Mutating a nanobody against a MarR family regulator

The starting design is a 119-residue nanobody modelled against a DNA-binding MarR family transcriptional regulator from Microbacteriaceae. Its CDR2 loop lies on the target's strands and a nearby loop, CDR3 reaches along the helices, and CDR1 adds a tyrosine. Every structure and outcome here comes from computational prediction, with nothing measured.

Target sequence: MTNENPTPELQTLLSDLVSVTHRLTRIAAQATGEQTSPATWRTLSVLSSFGPMRLGELAKQSRVSQPTMTKIVANLNEVEWIRRIADVDDARAWQIALAPKGIRALADWREKLGAALAPLFDDLDREEIEVISRAVDLLHECTDVRAADVVKAA

Starting nanobody: EVQLLESGGGLVQPGGSLRLSCAASGRIFGIYIMAWFRQAPGKERELVSEIFGNGIINYADSVKGRFTISRDNSKNTLYLQMNSLKPEDTAVYYCNALSLWGSRASEYWGQGTLVTVSS

A model of the two together, with the target as the first chain:
């Protein structure tokens, strides 16, 4: 078939995207000096992206041990950033979900990250910023439905 | 601005059934929760049921087994099937959606639909 088939080019682009986003996250974390642990923010981000889940699955998705997740969840419950939901199929099983205070805390943290990164983009013009804005919108649309499937497969 | 519009309320005898619908006037990205709340006269608004974007469902104890929440993913429409209605279920029922989109959290409320259960 023709040499103009773009499949390998998309794979390369997405690999580069993953690398760049990881680098942005590291730069923002260093610049803010945040005292709340990265594992705590990762836990809240997992819940934001994938919805409620049991503690064992939350530990797996957040890449921490179950004992560590137990401590994180206890602390988050103390400050009311999370809440527990009874499982519909098993009233003795609990799902962990973001509470309103946790949603606000995560949003505030993400605003701090954006503010810390903003100086890196001072030289971009309006059209270049719009390209980034468009890319972010597309990424949200593409990952909104399928994120749980990709995470489970990994 | 996106608005939530409830319908299906009305007067019904005890033991009867009603089905509430809630439709969004436009697209809401990143829906984290859609929910039904209710408020009886002189009482605080209370959660009736919620459904998360991943399909996890939660019911208030007072309605468990009688009410069923569901969502039509293709139309962003939320439903509440209410069976075995009791006078205690009399309230204004509100549709609620919470969106987590980028660094923003946006909450949407409908205007409410009245359900009266009276013998």
């Amino acid at each position: 078939m023709t040499n103009e088939n773009p499949t390998p080019e998309l794979q390369t682009l997405l690999s580069d995207l993953v690398s760049v986003t990881h680098r942005l996250t590291r730069i923002a974390a260093q610049a803010t000096g945040e005292q709340t642990s990265p594992a705590t923010w990762r836990t809240l981000s997992v819940l934001s992206s994938f919805g409620p889940m049991r503690l064992g699955e939350l530990a797996k998705q957040s890449r921490v041990s179950q004992p560590t997740m137990t401590k994180i969840v206890a602390n988050l419950n103390e400050v009311e950033w999370i809440r527990r939901i009874a499982d519909v199929d098993d009233a003795r099983a609990w799902q962990i979900a973001l509470a309103p205070k946790g949603i606000r805390a995560l949003a505030d943290w993400r605003e701090k990250l954006g503010a810390a990164l903003a100086p890196l983009f001072d030289d971009l013009d309006r059209e270049e910023i719009e390209v980034i804005s468009r890319a972010v919108d597309l990424l949200h649309e593409c990952t909104d439905v399928r994120a749980a499937d990709v995470v489970k497969a990994a | 601005e996106v608005q939530l519009l409830e319908s299906g309320g009305g007067l019904v005898q005890p033991g009867g059934s009603l089905r509430l619908s809630c439709a969004a006037s436009g697209r809401i990205f990143g829906i984290y929760i859609m929910a039904w709340f209710r408020q009886a006269p002189g009482k605080e608004r209370e959660l009736v049921s919620e459904i998360f974007g991943n399909g996890i469902i939660n019911y208030a104890d007072s309605v468990k087994g009688r009410f069923t929440i569901s969502r039509d993913n293709s139309k962003n429409t939320l439903y509440l099937q209410m069976n075995s209605l009791k006078p205690e279920d009399t309230a204004v029922y509100y549709c609620n959606a919470l969106s987590l989109w980028g660094s923003r959290a946006s909450e949407y409320w409908g205007q409410g639909t009245l359900v009266t259960v009276s013998s």

Numbering runs sequentially along each chain, with no antibody scheme. Binder F52 rests on target P52, I85 and A97, binder E50 forms a salt bridge with target R83, and binder Y32 and N54 hydrogen-bond to the target backbone. Each trial mutates the best design so far, the incumbent, and is judged against it.

Q: Trial 1 combines N58D in CDR2 with L98V in CDR3. What happens?

A: Predicted binding is essentially unchanged, and the incumbent stays. Aspartate, similar in shape to asparagine, keeps the contact with target I85. Binder residue 98 only grazes target I103 as either leucine or valine, so there is probably little to lose.

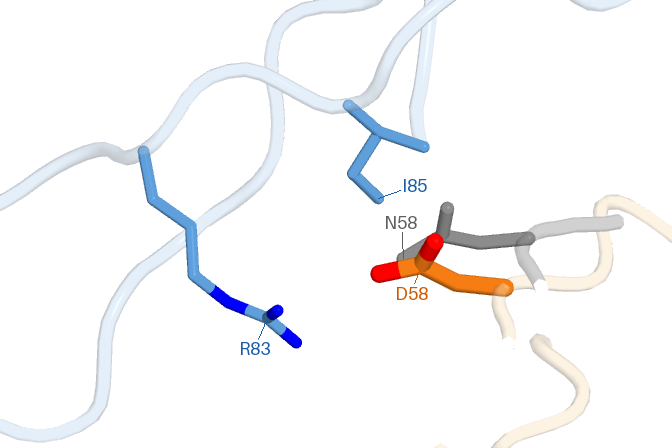
Binder N58D with target R83 and I85, showing the old side chain in gray, the new one in orange and target residues in blue. These views use one predicted model apiece and draw its polar contacts as dashes; the text counts only contacts that most of the models share.

Q: How does W101Y in CDR3 fare in trial 2?

A: It leaves predicted binding about the same and is not kept. Tyrosine lies against target H140 as tryptophan does, and its hydroxyl bonds to target D137. The pose shifts and binder S103 reaches target E111, without a net gain. Either ring seems adequate here.

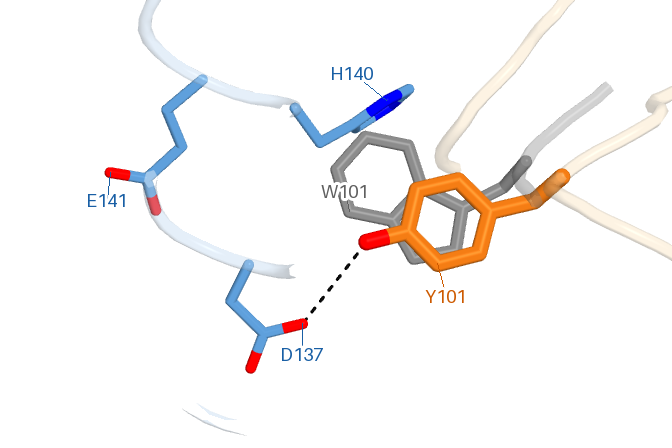
Binder W101Y with target D137, H140 and E141.

Q: Trial 3 makes F52S in CDR2. What is the effect?

A: Predicted binding is greatly reduced, and the mutation is dropped. The variant has no reliable pose, so its contacts cannot be read. Small, polar serine presumably cannot replace a ring that covers the nonpolar patch of target P52, I85 and A97.

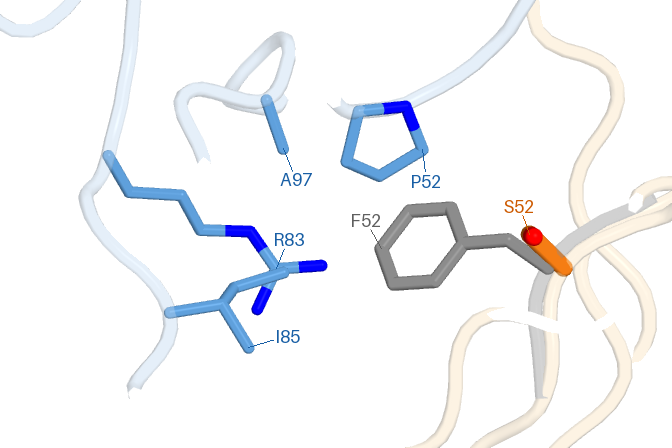
Binder F52S laid onto the incumbent's pose, with target P52, R83, I85 and A97.

Q: What does I56E in CDR2 do in trial 4?

A: It reduces predicted binding, so the incumbent stands. Glutamate keeps isoleucine's contacts with target P52 and Q95 and adds a hydrogen bond to Q95. The pose shifts, and the backbone of binder G30 bonds to target D144. However, the new negative charge sits near target D87, and repulsion may outweigh both bonds.

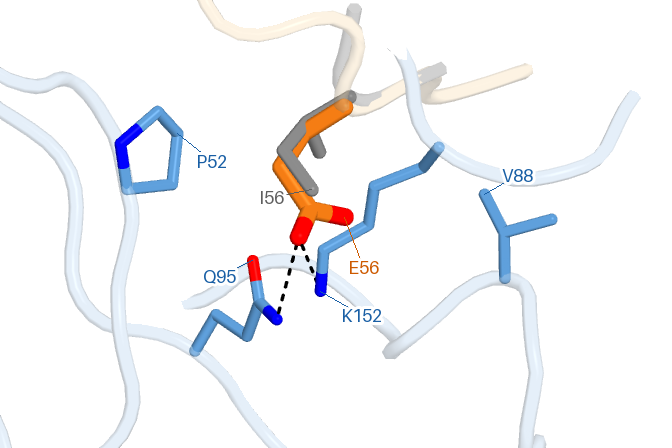
Binder I56E with target P52, V88, Q95 and K152.

Q: Trial 5 puts two lysines into CDR1, G30K and Y32K. What follows?

A: Predicted binding is effectively unchanged, and neither is kept. Binder residue 30 has no stable contact before or after. K32 gives up tyrosine's packing and backbone bond at target L98, but still touches target S48 and bonds to its backbone. In the shifted pose, binder L98 meets target P100 and I103, while binder L100 moves from target S48 to I103. The gains and losses may cancel.

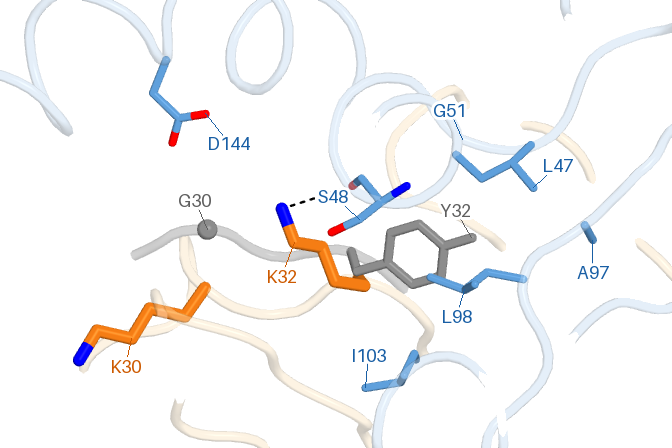
Binder G30K and Y32K with target L47, S48, G51, A97, L98, I103 and D144.

Q: Where does N58E in CDR2 lead in trial 6?

A: Predicted binding is reduced, and N58 stays. Glutamate still touches target I85 and gains a salt bridge with target R83. Elsewhere, binder L100 reaches target I103, and binder Y32 loses target S48. These contacts do not clearly explain the result. Since aspartate is tolerated in trial 1, length may matter more than charge alone.

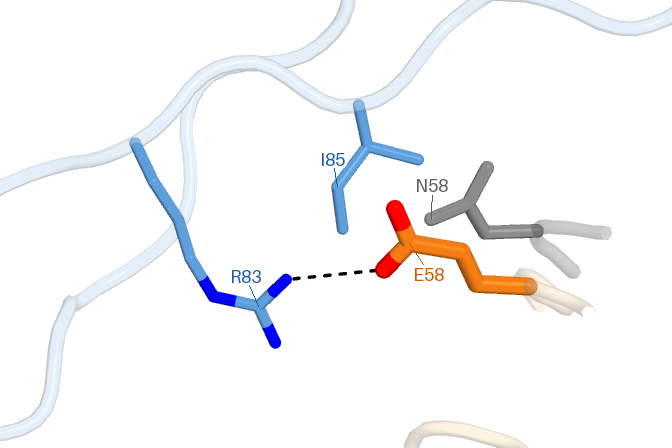
Binder N58E with target R83 and I85.

Q: Trial 7 adds a hydroxyl in CDR2 through F52Y. What is the result?

A: The result is reduced predicted binding, and the incumbent remains. Tyrosine covers the same target P52, I85 and A97 and hydrogen-bonds to target R83. Perhaps taking the hydroxyl out of water costs more than that bond returns.

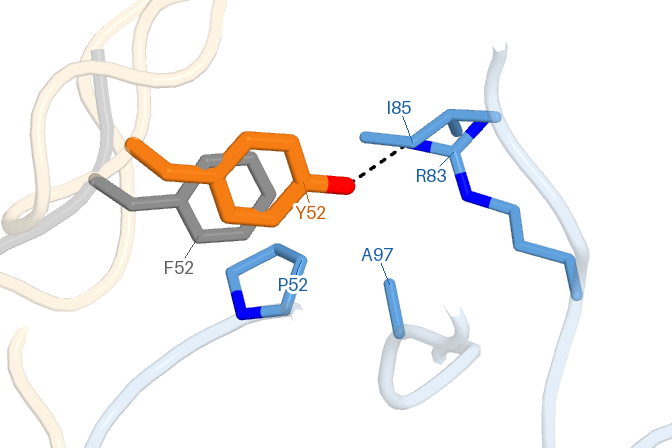
Binder F52Y with target P52, R83, I85 and A97.

Q: Trial 8 pairs F52W in CDR2 with W101F in CDR3. How does it compare?

A: Predicted binding is reduced, so both are discarded. Each ring keeps its target partners: P52, I85 and A97 for binder residue 52, and H140 for residue 101. Binder Y32 switches its backbone partner from target L98 to L47 and touches target G51. The bulkier W52 may disturb its surroundings, but the two mutations cannot be separated here.

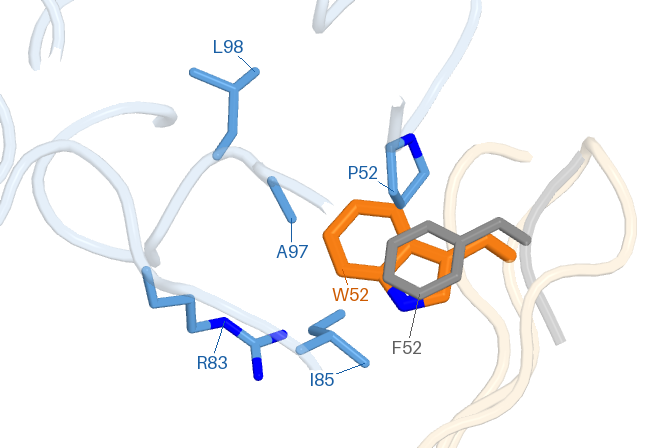
Binder F52W with target P52, R83, I85, A97 and L98.

Q: What comes of E50I in CDR2 in trial 9?

A: This mutation reduces predicted binding and is dropped. Uncharged isoleucine only brushes target R83, and the missing salt bridge is a likely cause. The pose also moves, breaking binder N54's bond to the backbone of target P52. Binder L100 trades target S48 for I103 and binder L98 gains target P100 and I103, apparently too little to compensate.

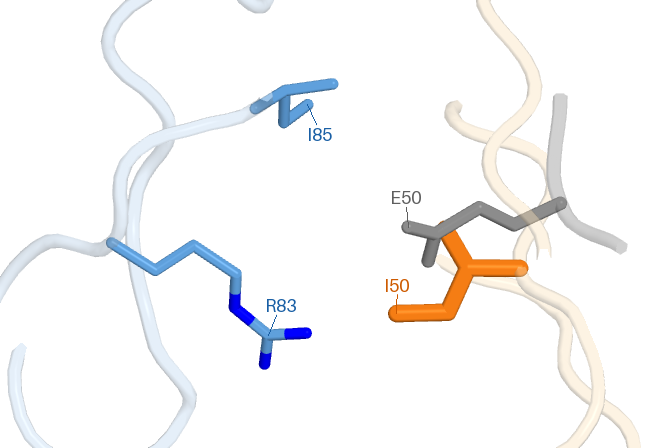
Binder E50I with target R83 and I85.

Q: Trial 10 combines F29E in CDR1 with I56T in CDR2. What happens?

A: Predicted binding is improved, and this variant becomes the incumbent. Binder residue 29 has no lasting target contact in either form. Threonine, smaller than isoleucine and still uncharged, keeps target P52 but releases Q95. In CDR3, L98 settles on target P100, and L100 leaves target S48 for I103 and L106. That nonpolar packing may account for the gain, though neither mutation can be credited alone.

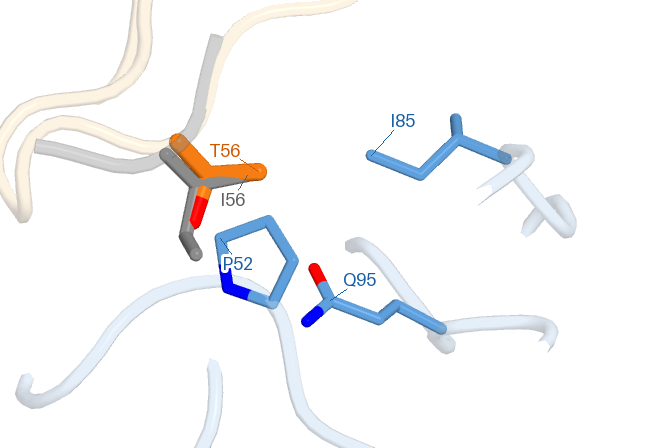
Binder I56T with target P52, I85 and Q95.

Q: How do S103F and A105Q, both in CDR3, fare in trial 11?

A: Together they reduce predicted binding, and neither is kept. Phenylalanine retains serine's contact with target R110 but loses E111, while residue 105 stays marginal. The pose shifts, adding a hydrogen bond from binder T56 to target Q95 and a salt bridge from binder R104 to target D137. Meanwhile, binder N54, L98 and L100 lose their packing against target F50, P100 and L106, respectively. The added bulk may unseat the loop.

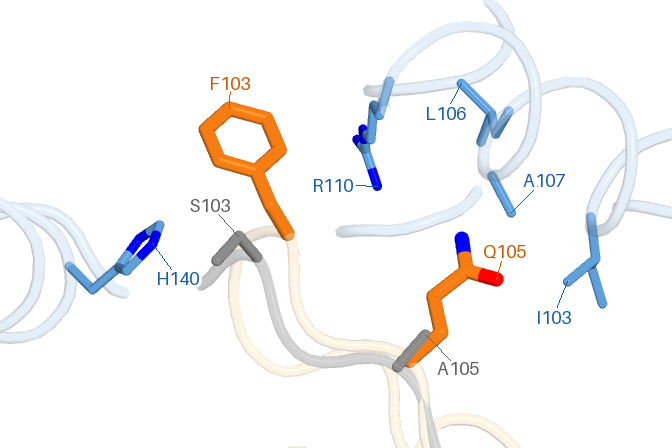
Binder S103F and A105Q, with the old binder laid onto the new pose, beside target I103, L106, A107, R110 and H140.

Q: Trial 12 makes G53N in CDR2. What is the effect?

A: It improves predicted binding and joins F29E and I56T in the incumbent. Glycine has no stable target contact, whereas asparagine hydrogen-bonds to the backbone of target S48 and S49. An amide suits exposed backbone groups, and the benefit probably comes from adding these bonds while leaving other contacts intact.

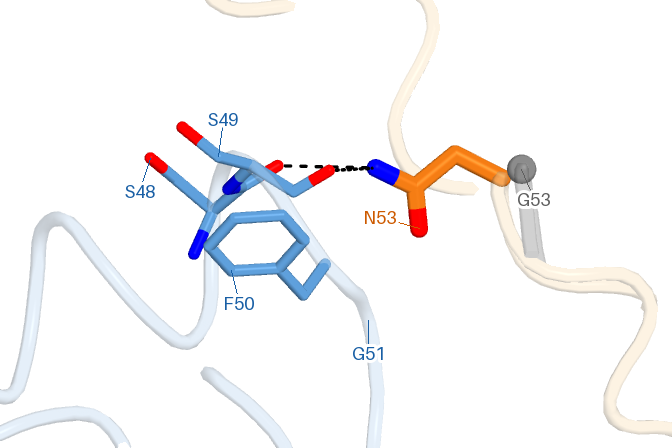
Binder G53N with target S48, S49, F50 and G51.

Q: Trial 13 brings F52Q in CDR2 and R104K in CDR3. What follows?

A: Predicted binding is sharply reduced, and the incumbent holds. Glutamine touches target P52 but loses I85 and A97. Binder residue 104 only skims target A107 either way, so the missing ring is the likelier cause, in line with F52S.

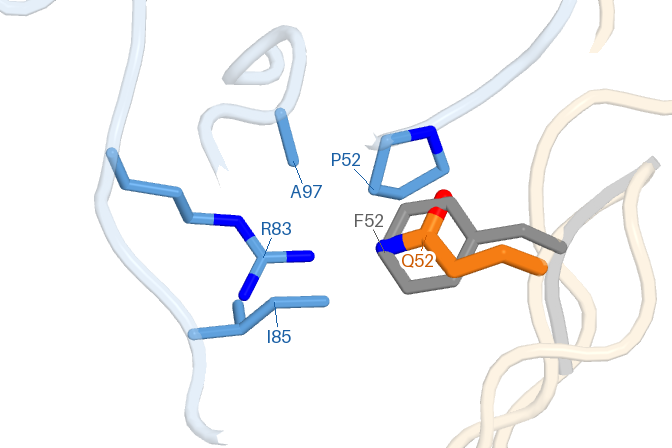
Binder F52Q with target P52, R83, I85 and A97.

Q: Trial 14 pairs F52W in CDR2 with S99A in CDR3. How does it compare?

A: The pair reduces predicted binding and is set aside. Tryptophan keeps target P52, I85 and A97, while alanine loses serine's faint contact with target I103. Binder T56 gains a bond to target Q95, but binder N53 loses its bond to target S48. Binder Y32 leaves target I103 and again swaps its backbone bond from target L98 to L47. The repeat of trial 8's swap suggests crowding by tryptophan, although F52W is never tested alone.

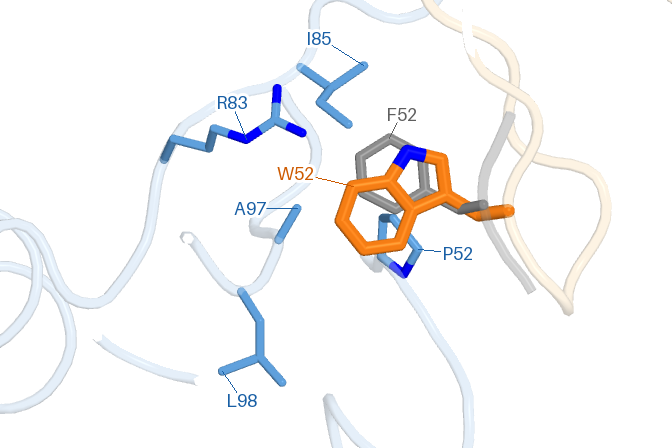
Binder F52W beside target P52, R83, I85, A97 and L98.

Q: What does F52L in CDR2 do in trial 15?

A: Predicted binding is reduced, so F52 stays. Leucine holds target P52 and I85 but misses A97, and binder N54 stops packing against target F50. Being nonpolar seems insufficient without the ring's reach.

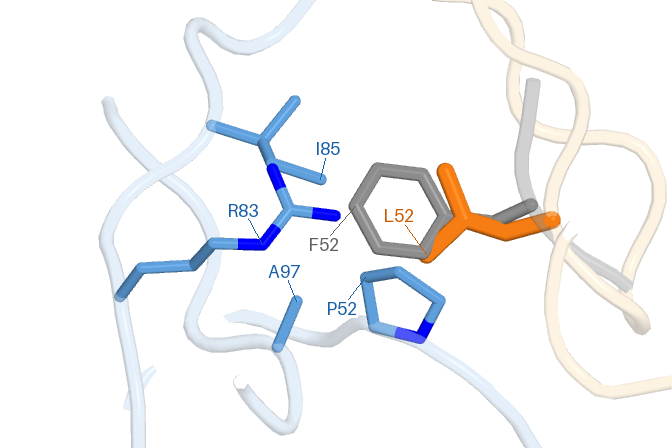
Binder F52L with target P52, R83, I85 and A97.

The best design overall comes from trial 12 and carries F29E, I56T and G53N. Its predicted binding is greatly improved over the start, and its interface is modelled with confidence.

Final nanobody: EVQLLESGGGLVQPGGSLRLSCAASGRIEGIYIMAWFRQAPGKERELVSEIFNNGTINYADSVKGRFTISRDNSKNTLYLQMNSLKPEDTAVYYCNALSLWGSRASEYWGQGTLVTVSS

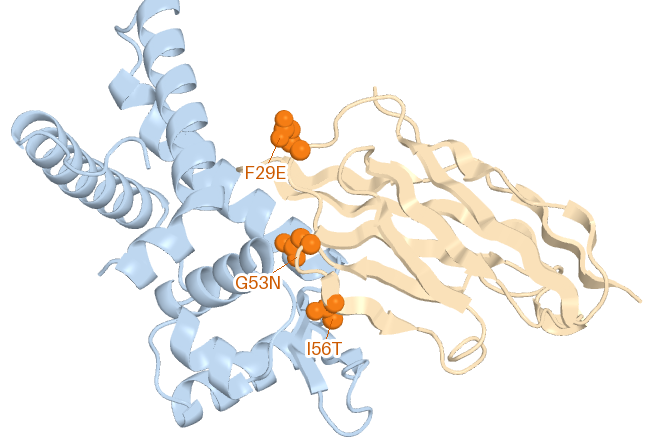
The final complex, with the target in pale blue, the binder in pale orange and side chains that differ from the start as orange spheres.

Against this target, the predictions favor an interface built around CDR2. They call for phenylalanine at binder position 52 over target P52, I85 and A97, glutamate at 50 facing target R83, and asparagines at 53 and 54 bonding to the target backbone. Threonine at 56 is favored together with glutamate at 29. In support, binder Y32 bonds to the backbone of target L98, binder L98 and L100 cover the helix around target I103, and an aromatic residue at binder position 101 meets target H140.

The predictions disfavor smaller, larger or more polar replacements for binder F52, loss of the E50 salt bridge, glutamate at binder positions 56 or 58, and added bulk at binder positions 103 and 105 together. An extra hydrogen bond or salt bridge does not guarantee improved predicted binding, and looks most promising where an unused position can supply it without disturbing its neighbors.